A minibinder against HupK

The surface that the binder came to cover on the Corynebacterium hydrogenase expression protein HupK consisted of a helix, a neighbouring β-strand and the loops around them. The helix bore both nonpolar and charged side chains, as did the strand.

The target sequence was: MLPTLRKGAADAANLGFVHEVALSMQLAKVVTRAAEGRTVRCVHLRIGALRQVVPETLSYAWNFVSRDASLGEAKLDIDWVPAVIECPLGHRSEVGPLDGLVCPECSQPGHVISGEEFTIVDIDVDINA

The 80-residue starting binder was: QRTMKIFIRLSFDKNGKPVGFVFIFPRSDGGLSEEEAKAEAKRRVREVVDDDDEFELEDVTEDEDGNLYFFFRRKKKQQQ

Co-folded model of the target and the binder:
Amino acid sequence: MLPTLRKGAADAANLGFVHEVALSMQLAKVVTRAAEGRTVRCVHLRIGALRQVVPETLSYAWNFVSRDASLGEAKLDIDWVPAVIECPLGHRSEVGPLDGLVCPECSQPGHVISGEEFTIVDIDVDINA
Amino acid sequence: QRTMKIFIRLSFDKNGKPVGFVFIFPRSDGGLSEEEAKAEAKRRVREVVDDDDEFELEDVTEDEDGNLYFFFRRKKKQQQ
Repeated sequence: MLPTLRKGAADAANLGFVHEVALSMQLAKVVTRAAEGRTVRCVHLRIGALRQVVPETLSYAWNFVSRDASLGEAKLDIDWVPAVIECPLGHRSEVGPLDGLVCPECSQPGHVISGEEFTIVDIDVDINA
Repeated sequence: QRTMKIFIRLSFDKNGKPVGFVFIFPRSDGGLSEEEAKAEAKRRVREVVDDDDEFELEDVTEDEDGNLYFFFRRKKKQQQ
């Protein structure tokens, strides 16, 4: 059973919303199975800045998906992980998603230290369900 | 209200597809033997993903508190 999507939005916005809905549906499936019938109170996520996921948009999509999956009491608790690179000279710099992976101090390319995460860490469930 | 944590530690690739996860079995909860924990971990794989046959147990470790960590990772599609 697929959720009903509102028609008529701009293609980029629709693609962004559809993506977050698909992620939310995947989350709901995993969470429901892990909970084994218990009431879920919170879903703890780690999401990196390089994943191009907007927390507000994901939470908005989750509200629709969670209600359809009987998870209407479950909140998302998102630990946002900044994007950090390290260049060959050892400079560690926080970067934005449009900055590329280039050190602002020395202009050499860096490798990603953090920011690529998308992980369900755990869930909080009622004991007596 | 009382709650407990269920540890999942499930990671997703760039397309939102599950690629790896860890089940943690605390020593203080249940007193499972390694064989019992292995069986339960395999059962939990079926509880969290539809394509459980696409995952294999990669490693099992124990921390200093006696908790068992079962690492699962998606199999590669090619024969190997």

All structures and binding changes were computed by a predictive model, and none was measured. Each step tested one or more replacements in the binder against the baseline, the best design up to that point, and only an improvement was carried forward. The starting binder served as the first baseline, although the model could not place it reliably on the target.

With p.Arg2Val engineered into the binder, the target was predicted to find it an essentially unchanged partner. A long, positive side chain in the N-terminal loop gave way to a short, nonpolar one, but neither version had a dependable position on HupK.

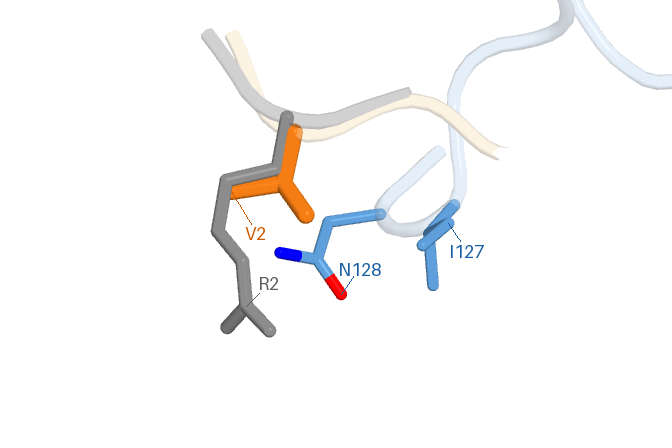
The site of p.Arg2Val near target Ile127 and Asn128, with the old side chain gray, the new one orange and target residues blue, as in all close-ups. Only one of the repeated predictions is pictured each time, with dashes for its possible hydrogen bonds; the text follows the consensus of the predictions, so the two can differ.

Against the same baseline, p.Lys14Trp kept predicted affinity about level. Tryptophan offered a broad aromatic face in place of a charged loop residue, yet the binder's placement remained uncertain.

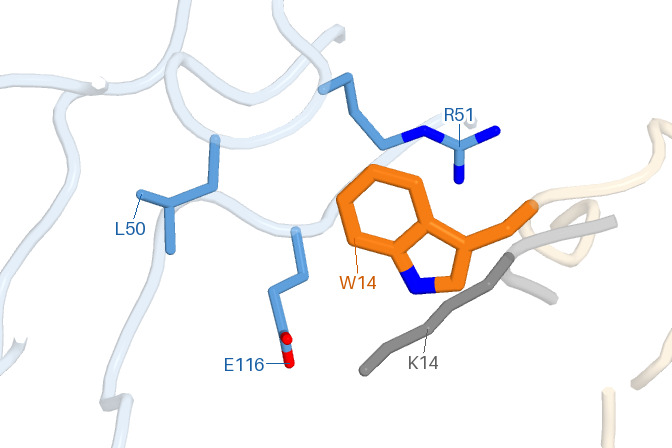
The site of p.Lys14Trp, with target Leu50, Arg51 and Glu116.

Carrying p.Arg2Asn, the modelled complex appeared about as stable as the baseline. A small polar amide did no more than valine to settle the binder, which suggested that this side chain was not the limiting feature.

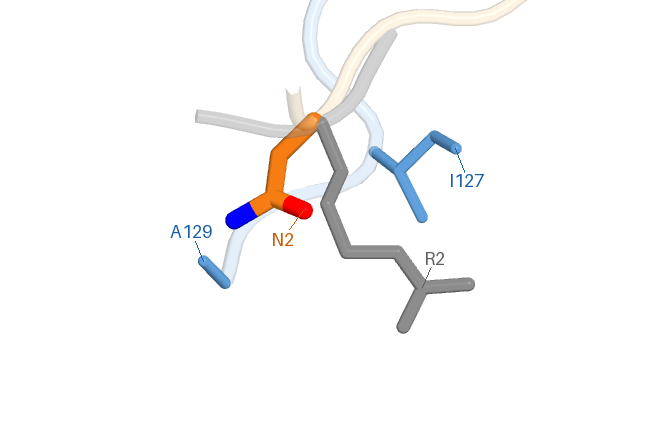
The site of p.Arg2Asn, with target Ile127 and Ala129.

When it came to p.Arg9Lys/p.Val48Ile, predicted binding stayed roughly where it was. Both replacements were conservative, one keeping a positive charge in the binder's second strand and the other enlarging a nonpolar residue in its helix. No trustworthy interface emerged, and the pair was set aside.

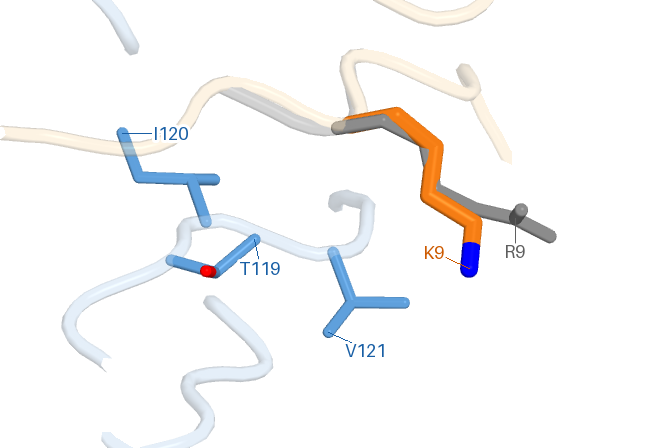
The p.Arg9Lys replacement, with target Thr119, Ile120 and Val121.

Given p.Phe12Asn/p.Glu47Gln, the binder was predicted to be a looser partner for the target. The second strand lost an aromatic ring and the helix lost a negative charge. With no reliable contacts before or after, this step could not assign the decline to either replacement.

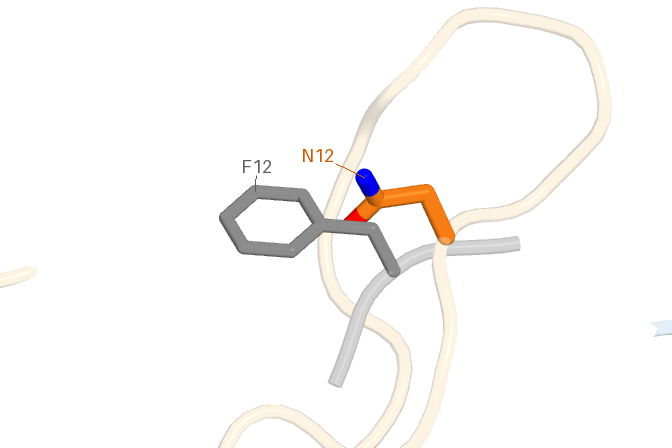
The p.Phe12Asn replacement, with the old binder laid onto the new pose and no target residue close enough to draw.

Relative to the baseline, p.Phe7Tyr left computed affinity much the same. It added a hydroxyl to a ring in the link between the binder's first two strands, and the docking arrangement remained unresolved.

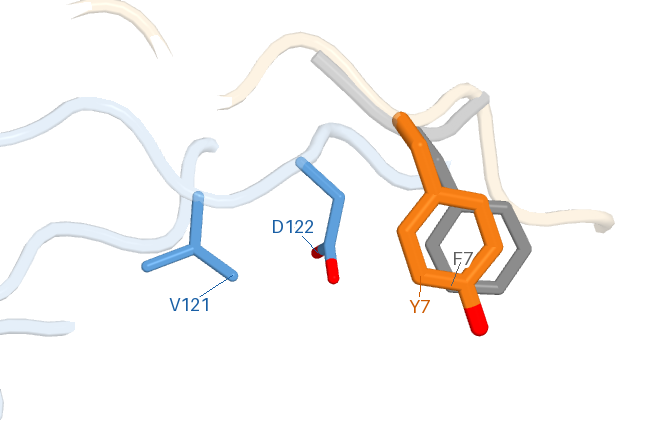
The site of p.Phe7Tyr, with target Val121 and Asp122.

Carrying p.Val48Ile alone, the modelled complex appeared more stable, and this design became the baseline. The binder now had a credible position, in which Ile48 rested against Val30 and Ala34 of the target helix and made a backbone hydrogen bond to target Arg33. The extra methylene plausibly reached a nonpolar patch that valine filled less well. The same replacement had brought no gain alongside p.Arg9Lys, so lysine may have offset it, though no contacts showed how.

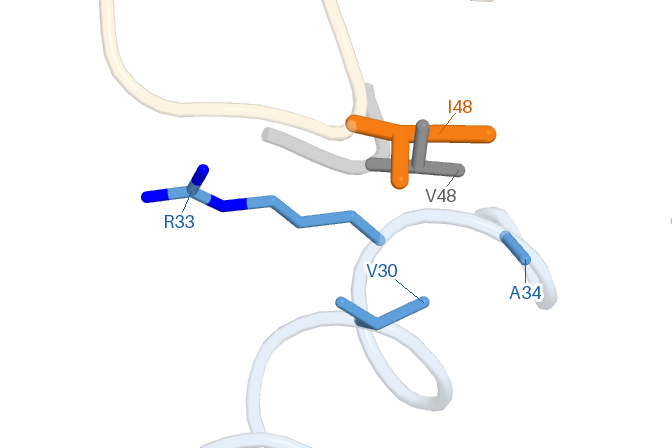
The site of p.Val48Ile, with target Val30, Arg33 and Ala34.

As for p.Phe12Leu, predicted binding held about steady, and phenylalanine was kept. Binder Phe12 had nestled among target Leu27, Phe118 and Ile120, while its backbone hydrogen-bonded to target Arg51 and the main chain of Phe118. Leucine preserved those bonds and the packing with Phe118, but touched target Gln26 instead of Leu27 and Ile120. Binder Ile8 also gained a main-chain bond with target Val121. A smaller hydrophobic group thus seemed adequate here.

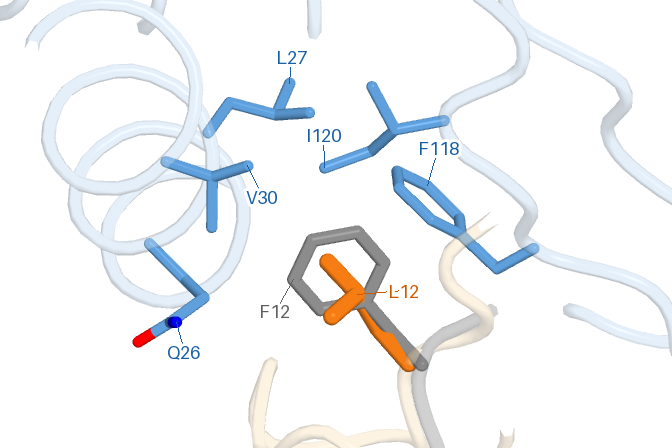
The site of p.Phe12Leu, with target Gln26, Leu27, Val30, Phe118 and Ile120.

With p.Phe12Asn introduced by itself, the target was predicted to find the binder a far looser partner. The model no longer settled on a bound arrangement. Asparagine is close to leucine in size, so the contrast pointed to polarity: burying an amide among the target's Leu27, Phe118 and Ile120 would strip it of water with little in return.

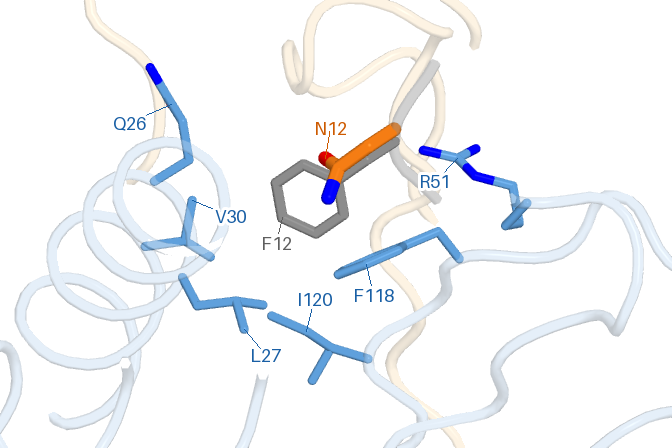
The p.Phe12Asn variant laid onto the earlier design's pose, with target Gln26, Leu27, Val30, Arg51, Phe118 and Ile120.

Compared with the baseline, p.Val49Glu lowered predicted affinity. Val49, in the loop after the binder's helix, had only grazed target Arg33. A carboxylate might have been expected to pair with that arginine, but the binder's placement became uncertain instead. So faint an original contact did not explain the loss.

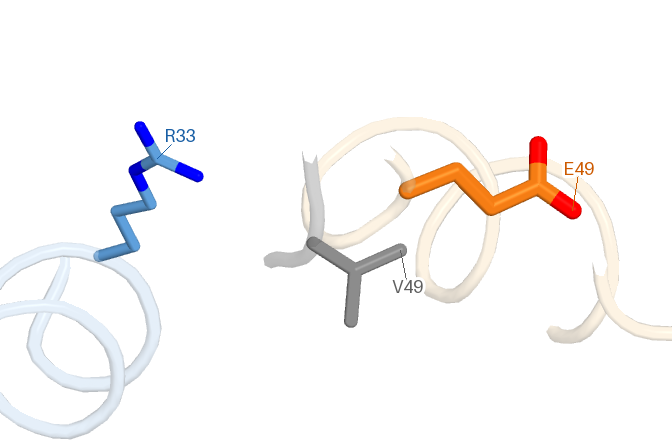
The p.Val49Glu variant laid onto the earlier design's pose, with target Arg33.

Carrying p.Leu10Pro, the modelled complex appeared far less stable than the baseline and lost its defined geometry. Binder Leu10 had lain against target Val30 and Ile120 and formed a main-chain hydrogen bond with the latter. Proline has no amide hydrogen to donate and fits poorly within a β-strand, so it probably disrupted the pairing of the binder's strand with the target's.

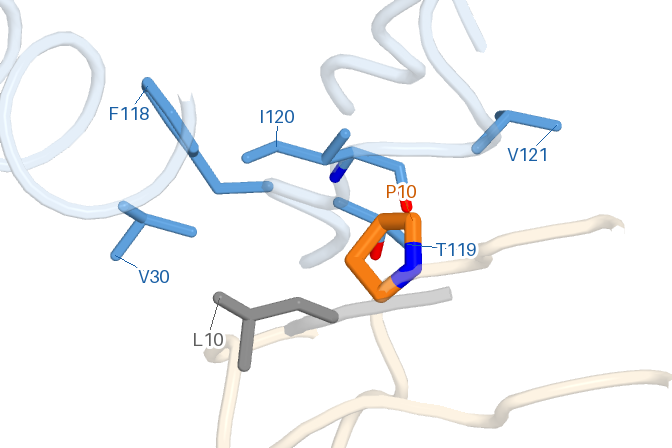
The p.Leu10Pro variant laid onto the earlier design's pose, with target Val30, Phe118, Thr119, Ile120 and Val121.

In the case of p.Phe12Glu, predicted binding got much worse, and no dependable interface remained. The replacement put a charge where the ring had met target Leu27, Phe118 and Ile120. As with asparagine, the likely cost was burial of a water-loving group in a nonpolar pocket.

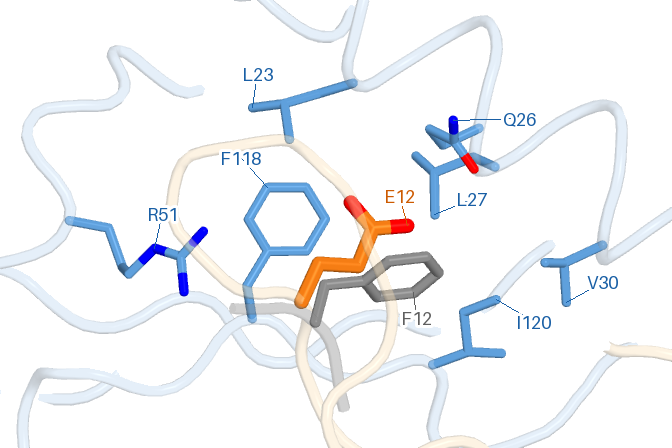
The p.Phe12Glu variant laid onto the earlier design's pose, with target Leu23, Gln26, Leu27, Val30, Arg51, Phe118 and Ile120.

Fitted with p.Phe12Trp, the binder was predicted to be a looser partner, though the drop was smaller than with asparagine or glutamate. Its position again became doubtful. Tryptophan kept the aromatic character, so the larger indole may simply have been a poor fit for a space that accepted phenylalanine and leucine.

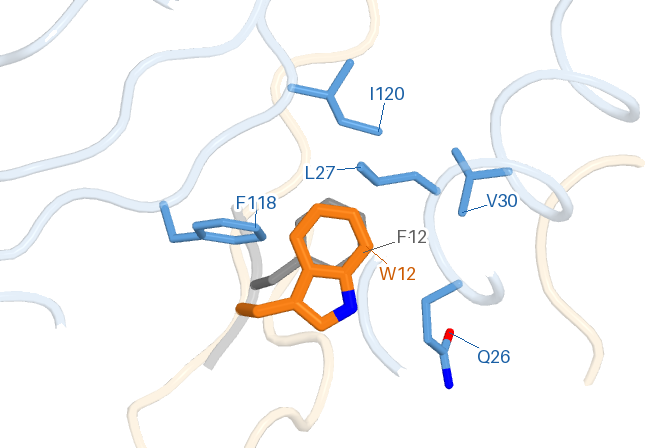
The site of p.Phe12Trp, with target Gln26, Leu27, Val30, Phe118 and Ile120.

Set against the baseline, p.Val49Asp reduced computed affinity. Like glutamate, the shorter acid exchanged a glancing contact with target Arg33 for an ill-defined complex. The binder already had a run of aspartates beginning at position 50, and another negative charge may have unsettled that loop, although the contacts could not establish this.

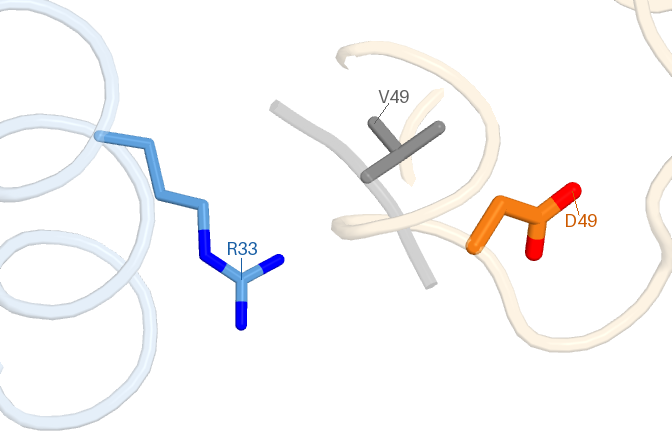
The p.Val49Asp variant laid onto the earlier design's pose, with target Arg33.

Carrying p.Glu47Leu, the modelled complex appeared far more stable, and the design became the new baseline, with Ile48 retained. Binder Glu47 had merely brushed target Arg33, whereas leucine lay against both Arg33 and Glu36 of the target. Charged side chains have hydrocarbon stems, and leucine could have covered these while also removing a negative charge from the vicinity of Glu36.

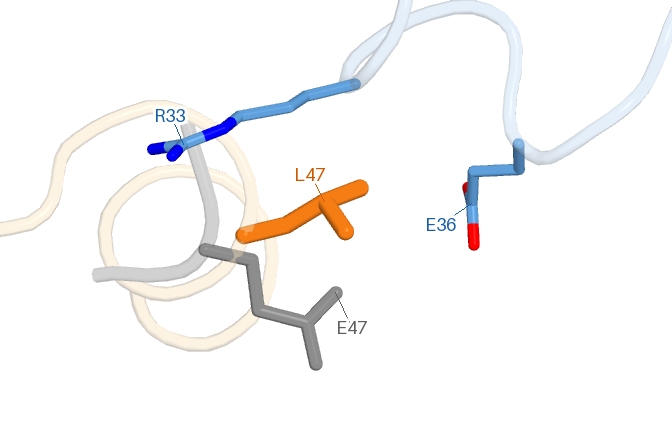
The site of p.Glu47Leu, with target Arg33 and Glu36.

When p.Phe12Trp was tested on this baseline, predicted binding again got worse. This time the interface could be read. Tryptophan kept phenylalanine's contacts with target Leu27, Val30, Phe118 and Ile120, along with the main-chain bond to Phe118, but the backbone bond to target Arg51 disappeared. New packing between binder Arg9 and target Val121 did not make up the difference. The bulkier ring had perhaps nudged the end of the strand out of place.

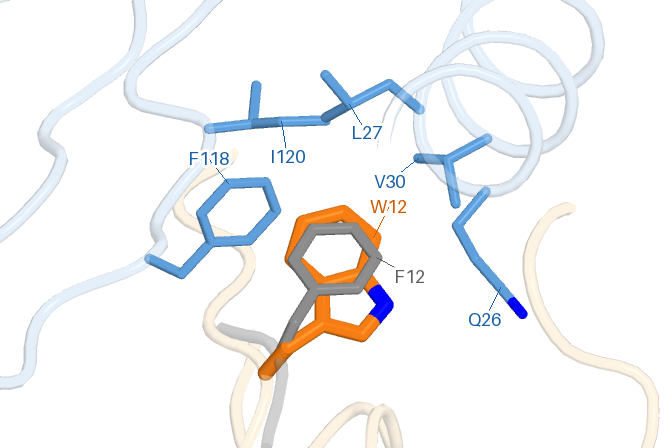
The p.Phe12Trp replacement in the Leu47 binder, with target Gln26, Leu27, Val30, Phe118 and Ile120.

With p.Phe7Tyr/p.Leu10Thr engineered in, the target was predicted to find the binder a tighter partner, and both replacements entered the baseline. Tyr7, like the phenylalanine before it, only skimmed target Val121 and Asp122. Thr10 kept leucine's packing with target Val30 and Ile120 and its main-chain bond to Ile120. The unchanged contacts did not explain the gain. Threonine, unlike proline, suits β-strands, but it was never tested alone, and tyrosine had been neutral only in a binder with no settled position, so neither could be given the credit.

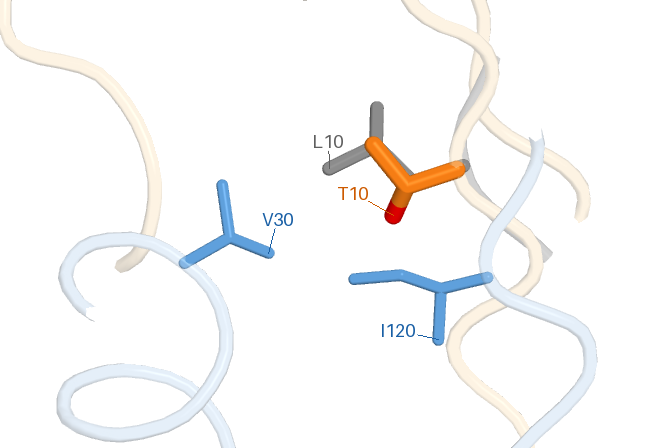
The p.Leu10Thr replacement, with target Val30 and Ile120.

On that baseline, p.Ser11Asn/p.Glu34Leu left predicted affinity about the same and was not adopted. In the binder's second strand, asparagine hydrogen-bonded to target Thr119 just as serine had. Position 34 of the binder's helix made no lasting contact with the target as either glutamate or leucine, so the added hydrophobic surface apparently had nothing to cover.

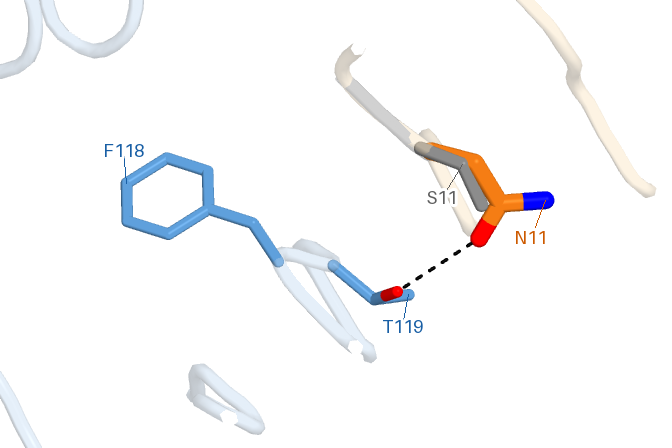
The p.Ser11Asn replacement, with target Phe118 and Thr119.

The best design overall carried p.Phe7Tyr/p.Leu10Thr/p.Glu47Leu/p.Val48Ile. It was predicted to bind far better than the starting binder, and its interface was modelled with confidence.

Its sequence was: QRTMKIYIRTSFDKNGKPVGFVFIFPRSDGGLSEEEAKAEAKRRVRLIVDDDDEFELEDVTEDEDGNLYFFFRRKKKQQQ

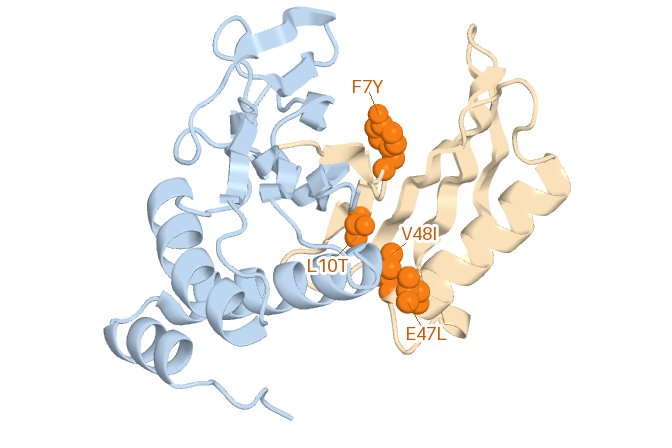
The whole final complex, with the target pale blue, the binder pale orange and side chains that differ from the start as orange spheres.

The predictions favored a binder that paired with the target's strand while covering the adjacent helix. Binder Arg2, Met4, Ile6, Thr10 and Phe12 made main-chain hydrogen bonds with target Ile127, Val125, Ile123, Ile120 and Phe118, respectively. Nonpolar side chains accompanied this pairing, with Met4 and Ile6 on target Val125 and Ile8 among target Ala34, Ile120 and Ile123. Salt bridges joined binder Lys5 to target Asp122 and Asp124, binder Arg43 to target Glu36, and binder Asp50 to target Lys29 and Arg33, although none of those binder residues was varied.

Among the binder positions tested, the predictions favored a hydrophobic residue of moderate size at 12, either phenylalanine or leucine, a strand-compatible residue at 10, and serine or asparagine at 11 to reach target Thr119. On the binder's helix they favored isoleucine at 48 against target Val30 and leucine at 47 across target Arg33 and Glu36. They disfavored proline at 10, asparagine, glutamate or tryptophan at 12, and an acid at 49, even with a target arginine close by.